# Mutating a nanobody against ribosomal protein bS6

The target is small ribosomal subunit protein bS6 from an unclassified member of the Spirochaetota.

Target sequence: MRPYELTVIFPTEEELYRPAKESVSATLKELGGEIVKEDELGERQLAYEIKDRMRGRYVLYVYKLPPEKVIAAEKVFKLETNILKYLFIRAED

Starting nanobody, numbered sequentially rather than by an antibody scheme: EVQLVESGGGVVQPGGSLRLSCVASRIDFDLVPMAWYRQTPGNQRDWLATIFITGYTNYADSVKGRFTVSRDNAKNTVYLQMNSLRPEDTALYYCRDEFNEYWGQGTLVTVSS

Computed backbone of the complex, before any changes:
């Protein structure tokens, strides 16, 4: 399994943020992901407006995940209304 | 609005070295992966290297072992150290914020004798 760097932006409201953040963790673990780190990076101003918001809460996830499971994770994340934006990047060997 | 400004390009002989810089403004630089691309006239931009938020790096095969990407988050700057330069490395070099998809204006590198 290879480490992936996943950056996610969530809404700022705690009642939206906290369940969505935990749902991402749960999805990665359910797909067989092995945690390396999860860092709450805080509330920041966005580079541009996303889903009518100018601020968001950033979380950095580093997981070891089978490459074939990334597509499955993305399908779940695309349906989550409380994810403003995400990006997976795979580390080289 | 995010602004990326490349510098450090110039004319160098084959076998020489250059260090490119890209300074970012109006961005939380420590929250985004950064990359370098290059472009020759009439061609698409070619990806060269990416540096992750965590410091991991990826390289295209064409530059692996010759180019090194690094970042200094205190200065909002990403660097590309280019060694053993060849005439085919002549191009316009761009940095890119891979998360927000912003491009710099480019800095020209010319490798000729």
């Amino acid at each position: 399994m290879r480490p992936y760097e996943l950056t996610v932006i969530f809404p700022t409201e705690e009642e939206l943020y906290r369940p969505a953040k935990e749902s991402v963790s749960a999805t990665l673990k359910e797909l067989g992901g092995e945690i390396v780190k999860e860092d709450e990076l805080g509330e920041r101003q966005l580079a541009y407006e996303i889903k009518d918001r100018m601020r968001g809460r950033y979380v950095l996830y580093v997981y070891k995940l089978p490459p074939e499971k990334v597509i499955a994770a993305e399908k779940v994340f695309k349906l989550e209304t409380n994810i403003l934006k995400y990006l997976f990047i795979r580390a080289e060997d | 609005e995010v602004q990326l400004v490349e510098s450090g390009g110039g004319v160098v002989q084959p076998g020489g070295s250059l260090r490119l810089s890209c300074v970012a403004s109006r961005i939380d630089f420590d929250l985004v992966p950064m990359a370098w691309y290059r472009q020759t006239p009439g061609n698409q931009r070619d990806w060269l290297a990416t540096i992750f938020i965590t410091g991991y790096t990826n390289y295209a095969d064409s530059v692996k072992g010759r180019f090194t990407v690094s970042r200094d988050n205190a200065k909002n700057t990403v660097y590309l150290q280019m060694n053993s330069l060849r005439p085919e490395d002549t191009a316009l070099y761009y940095c890119r914020d891979e998360f927000n998809e912003y491009w710099g204006q480019g800095t020209l590198v010319t490798v000729s004798s």

All structures and binding outcomes here are computed predictions, and none has been tested by experiment.

## Variant 1: Y to H at position 59, F to I at position 99

With these two mutations, the modelled interaction gets much weaker. In the starting design, F99 of the binder's CDR3 loop rests against target T7, I9, K85, Y86 and L87, while Y59 of CDR2 only grazes target E92. The variant cannot be placed reliably on the target. Disturbed packing at position 99 is a plausible cause, but either mutation could be responsible.

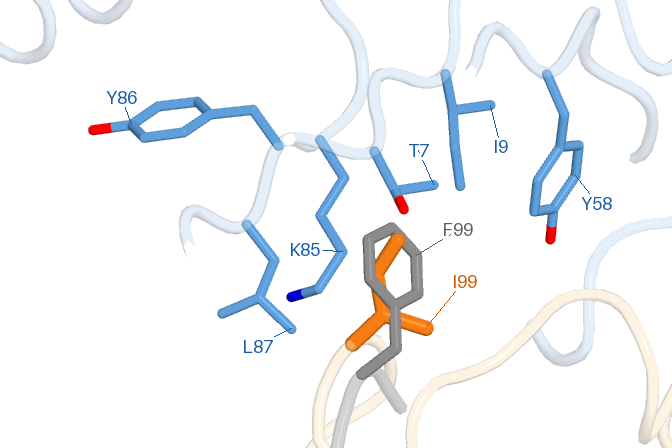
F to I at binder position 99, with the old side chain gray, the new one orange and target residues, including T7, I9 and L87, blue. In every panel, a dashed line is a polar contact in that particular model; the text follows the consensus of the predictions, so the two can differ.

## Variant 2: L to W at position 31, Y to H at position 102

This pair greatly underperforms the starting design in silico. Binder L31, in CDR1, lies against target L41, R44 and Y58, and binder Y102, in CDR3, meets target Y48. Tryptophan may be too bulky for the leucine site, though there is no trustworthy model of the new complex to check.

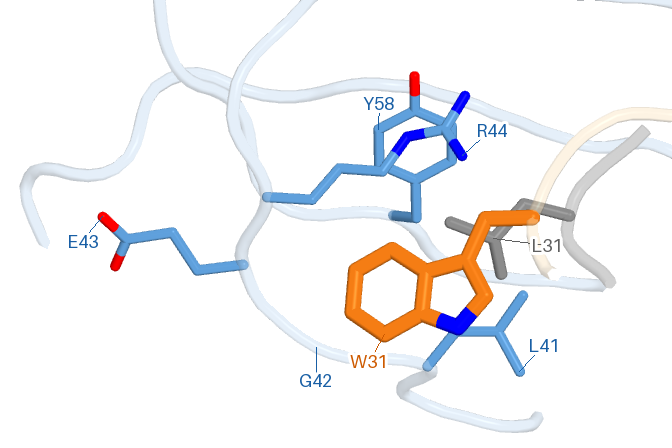
L to W at binder position 31, beside target L41, R44 and Y58.

## Variant 3: F to A at position 52

This CDR2 mutation is predicted to strengthen binding. The phenylalanine touches target E5, I89, R90 and A91, whereas alanine scarcely reaches E5 and I89. Binder T50 now settles against target I89, and binder D28 loses its salt bridge to target R44. Fewer contacts can accompany a better fit: the ring may have held neighbouring residues away from the target. A52 is carried forward in the best design so far.

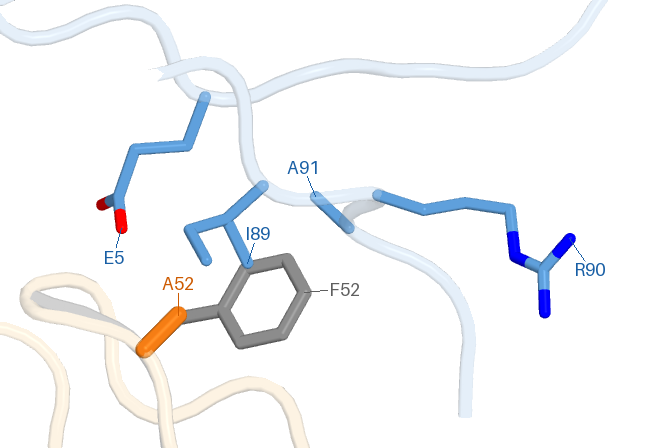
F to A at binder position 52, with target E5, I89, R90 and A91.

## Variant 4: L to Q at position 31, Y to I at position 102

Predicted binding is weaker than for the best design so far. Binder Q31 keeps target L41 and R44 but loses Y58, and binder I102 gives up target Y48, only brushing A47. The returning salt bridge from binder D28 apparently cannot make up for lost packing against these tyrosines.

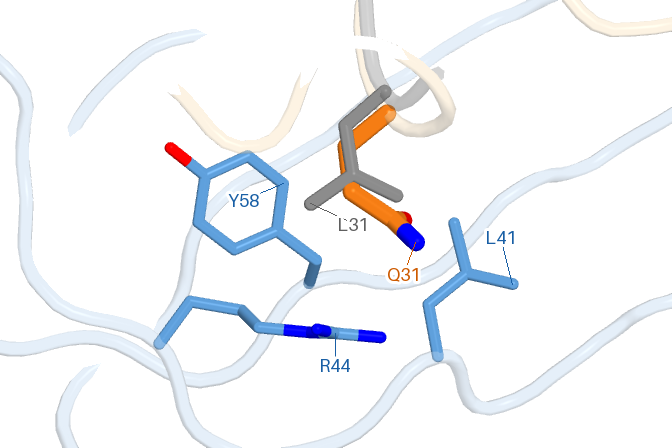
L to Q at binder position 31, near target L41, R44 and Y58.

## Variant 5: T to A at position 54

The modelled interaction is essentially unchanged, and the mutation is not kept. Binder T54, in CDR2, hydrogen bonds to target E5 through both backbone and side chain. Alanine retains the backbone bond, while binder A52 gains contact with E5. The hydroxyl therefore seems dispensable here.

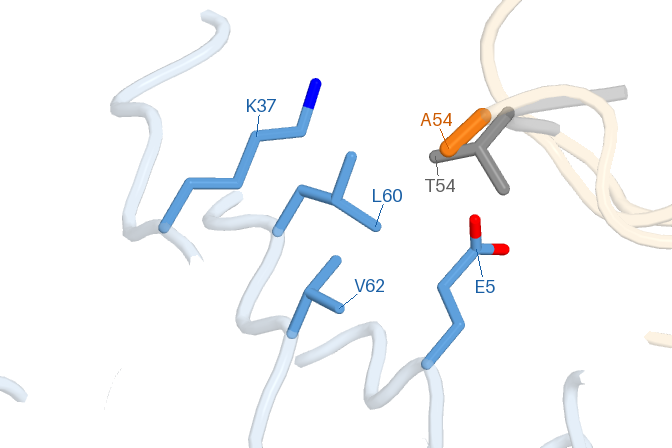
T to A at binder position 54, with target E5, K37, L60 and V62.

## Variant 6: L to M at position 31, T to H at position 54

Together these mutations weaken predicted binding. Binder M31 reaches the same target residues as leucine. Binder H54 exchanges the side-chain hydrogen bond to target E5 for contact with target L60. Since alanine also lacks that bond and is tolerated, the contacts do not explain the decline.

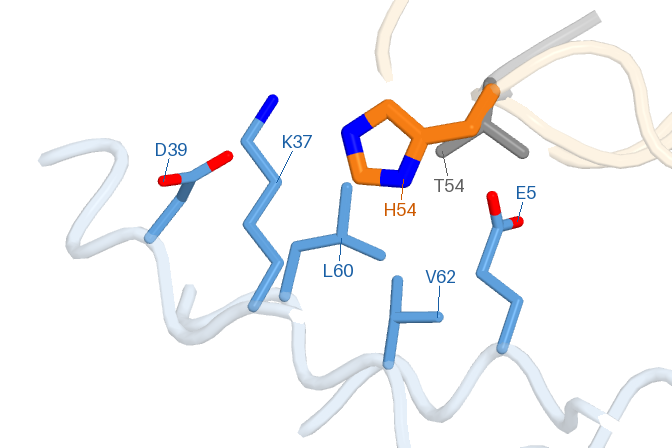
T to H at binder position 54, near target E5, L60 and V62.

## Variant 7: N to F at position 58, Y to W at position 102

In silico, this variant underperforms by a wide margin. Binder N58, in CDR2, lies against target E92, but phenylalanine meets I89 and A91 instead. Binder W102 still touches target Y48. Elsewhere, binder T50 and N100 lose contact with target I89 and A47 respectively, and the salt bridge from binder E101 to target K85 breaks. Such scattered losses suggest that the added bulk shifts the interface.

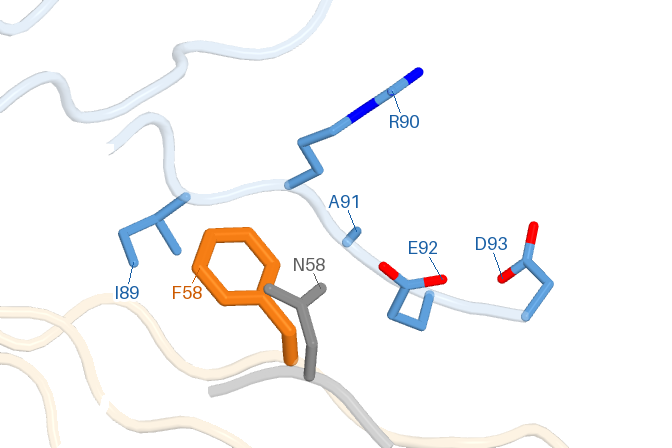
N to F at binder position 58, alongside target I89, A91 and E92.

## Variant 8: I to V at position 53, F to L at position 99

The modelled interaction gets stronger. Binder V53, in CDR2, keeps its packing and backbone hydrogen bond with target E5 and adds contact with L60. Binder L99 retains target T7, K85 and L87 while releasing I9 and Y86. Smaller hydrophobic side chains may sit more comfortably on these strands, although their separate effects are unknown. Both join A52 in the best design so far.

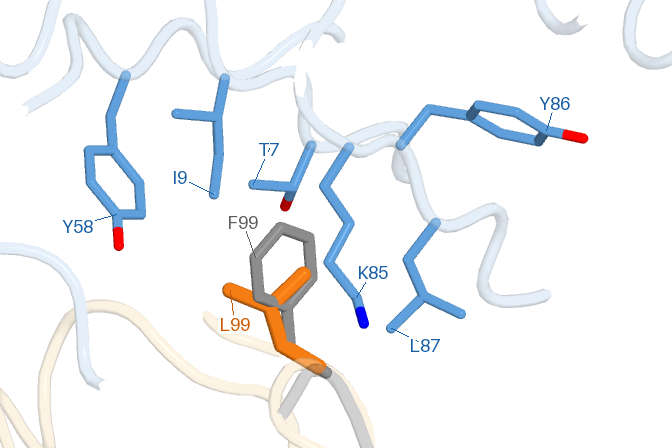
F to L at binder position 99, with target T7, I9, K85 and L87.

## Variant 9: L to I at position 31, V to I at position 53

Predicted binding stays about level, so L31 and V53 remain. Binder I31 preserves leucine's contacts, I53 loses packing on target E5 and L60 but keeps its backbone bond, and binder D28 pairs with target R44 again. These conservative exchanges may each matter little, or their effects may cancel.

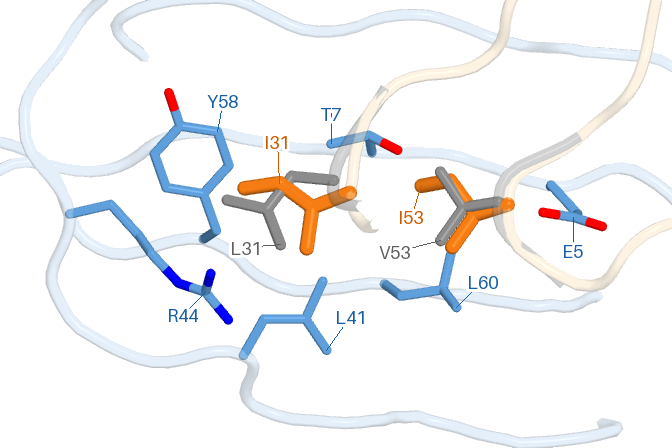
L to I at binder position 31 and V to I at position 53, with target E5, L41, R44, Y58 and L60.

## Variant 10: A to Y at position 52, E to Y at position 101

These mutations are predicted to weaken binding severely, and no dependable bound arrangement emerges. One restores a large ring at binder position 52, where removing one helped. The other removes the CDR3 carboxylate that pairs with target K85. Either could account for the result.

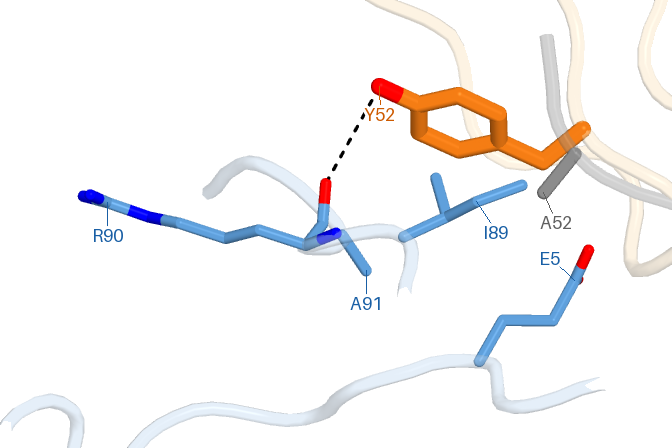
A to Y at binder position 52, near target E5, I89, R90 and A91.

## Variant 11: N to R at position 58, N to V at position 100

A much weaker modelled interaction follows. Binder R58 extends from target E92 to R90 and D93, bringing its positive charge close to that of R90. Binder V100, in CDR3, keeps target A47 and Y48 and adds a backbone hydrogen bond to Y48. Binder V2 and D28 also gain contacts, so charge repulsion may outweigh several apparent benefits.

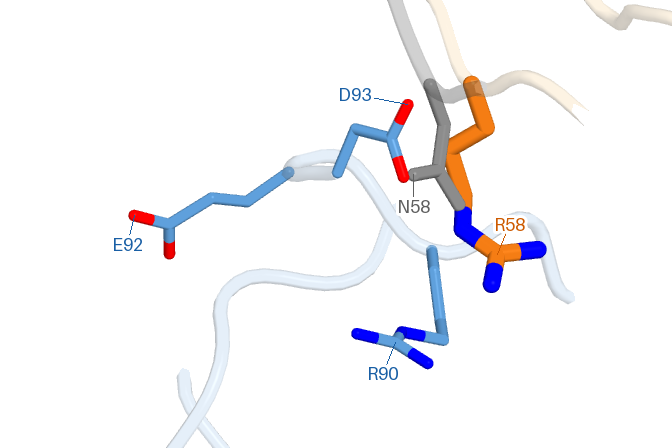
N to R at binder position 58, beside target R90, E92 and D93.

## Variant 12: A to T at position 52

This variant roughly matches the best design so far in silico, and A52 stays. Threonine makes fuller contact with target E5 and I89 and hydrogen bonds to E5. The cost of stripping water from the polar groups may offset the new bond.

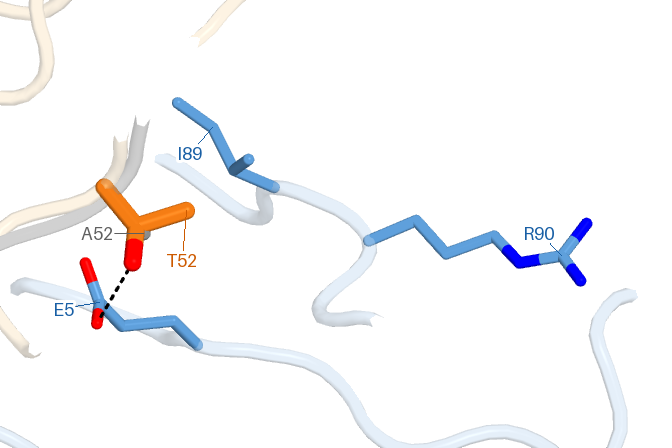
A to T at binder position 52, with target E5, I89 and R90.

## Variant 13: L to F at position 31, T to D at position 50

The pair underperforms in silico. Binder F31 holds target L41 and R44 but loses Y58, and D50, in CDR2, largely gives up threonine's contact with target I89. A carboxylate is a poor partner for isoleucine, though both mutations may contribute.

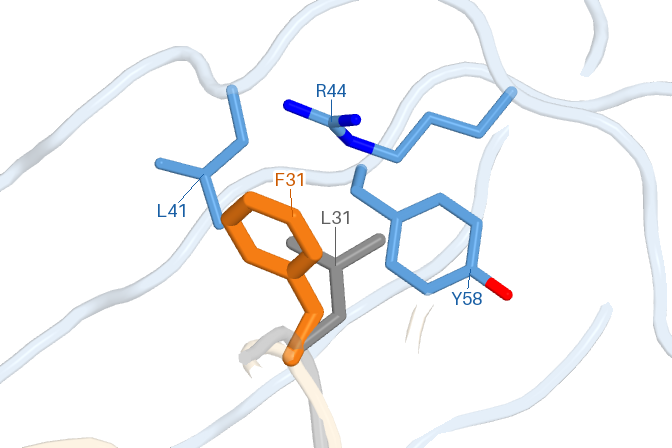
L to F at binder position 31, beside target L41, R44 and Y58.

## Variant 14: P to A at position 33

Little changes in predicted binding, and the variant is set aside. Proline in CDR1 touches target L87 and I89, while alanine reaches only I89. Binder L99 loses contact with target K85, but framework residue K64 gains a salt bridge to target E92, perhaps balancing the losses.

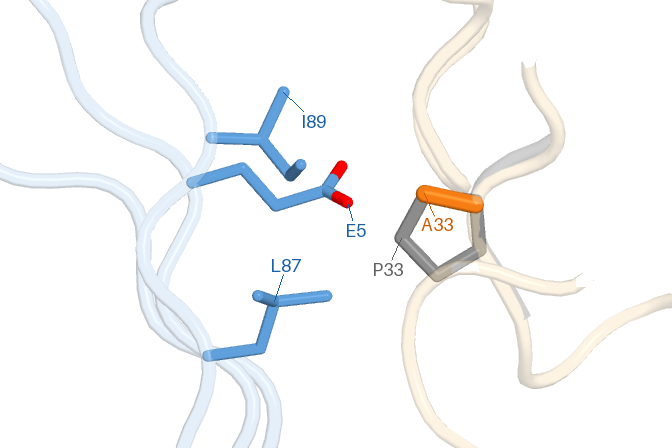
P to A at binder position 33, with target E5, L87 and I89.

## Variant 15: A to R at position 52

On its own, this mutation makes the modelled interaction far weaker. Arginine presses against target E5 and I89 without forming a salt bridge to E5. Binder D28 and T54 gain contacts, but binder Y56 loses target A91. Crowding is a reasonable inference, since alanine and threonine both fare better here than the large side chains.

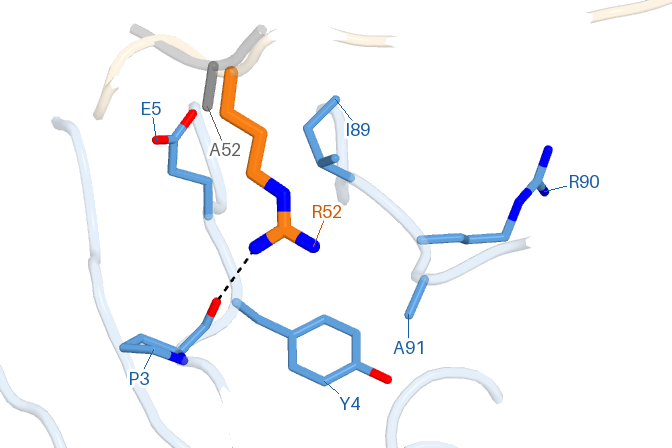
A to R at binder position 52, near target E5, I89, R90 and A91.

## Variant 16: P to A at position 33, T to S at position 54

This combination outperforms the best design so far in silico, and both mutations are kept. Binder A33 again releases target L87, while S54 preserves both hydrogen bonds to target E5. Binder A52 now packs against target I89, binder Y56 reaches target V62, and binder T57 forms a backbone-to-backbone hydrogen bond with target E92. Because A33 alone was neutral, serine appears to matter, by itself or with alanine, perhaps by letting CDR2 settle closer.

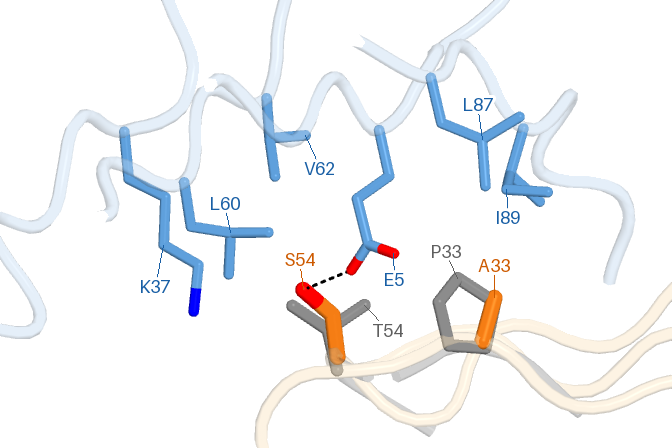
P to A at binder position 33 and T to S at position 54, with target E5, V62, L87 and I89.

## Variant 17: V to S at position 53

Serine here is predicted to weaken binding. It retains the backbone hydrogen bond to target E5 and adds one from its side chain, but loses valine's packing against E5 and L60. With isoleucine also tolerated, the position appears to prefer a hydrophobic residue.

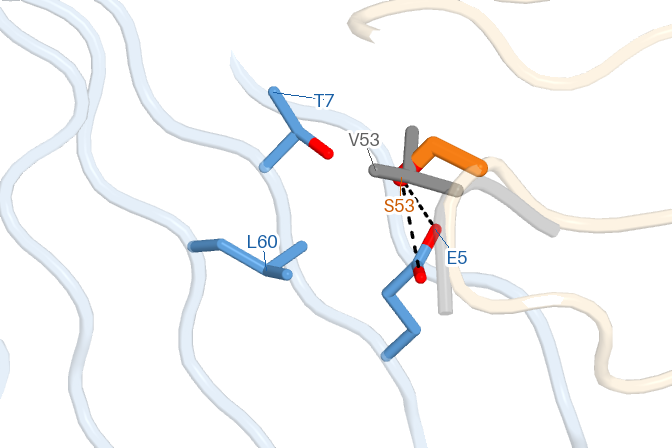
V to S at binder position 53, beside target E5, T7 and L60.

## The final design and what the target favors

Variant 16 is the best design overall, with a confidently modelled interface and much stronger predicted binding than the start. It carries P to A at position 33, F to A at position 52, I to V at position 53, T to S at position 54 and F to L at position 99.

Final sequence: EVQLVESGGGVVQPGGSLRLSCVASRIDFDLVAMAWYRQTPGNQRDWLATIAVSGYTNYADSVKGRFTVSRDNAKNTVYLQMNSLRPEDTALYYCRDELNEYWGQGTLVTVSS

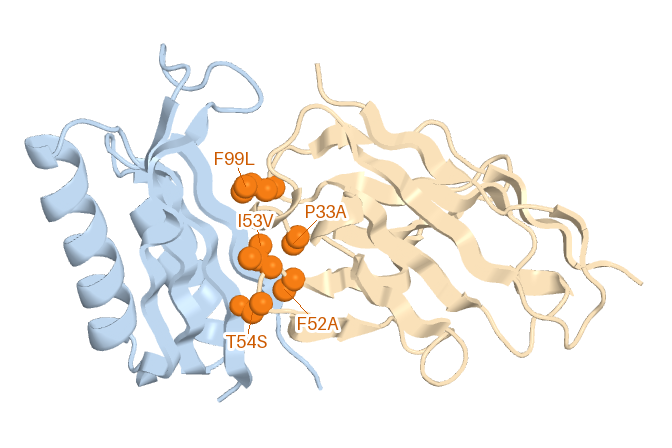
The final complex, with the target pale blue, the binder pale orange and side chains that differ from the start as orange spheres.

The predictions favor a compact CDR2 against the target's strands. Binder position 52 suits a small residue near target I89, position 53 a modest hydrophobic one near target L60, and position 54 serine, at least alongside A33. The backbone at positions 53 and 54 hydrogen bonds to target E5, while binder T50, Y56, T57 and N58 extend the interface along target I89, A91 and E92.

Around this core, the favored design places aliphatic side chains at binder position 31, against target L41, R44 and Y58, and at position 99, where leucine meets target T7 and L87. It also keeps acidic E101 opposite target K85 and aromatic Y102 against target Y48. These preferences are less certain because they come from paired mutations.

The predictions argue most directly against bulk at binder position 52 and a small polar residue at 53. More tentatively, they disfavor aromatic rings at 31, negative charge at 50, and large or positive residues at 58. An added hydrogen bond or salt bridge is no guarantee of stronger predicted binding on this surface, where a close, uncrowded fit seems to count for more.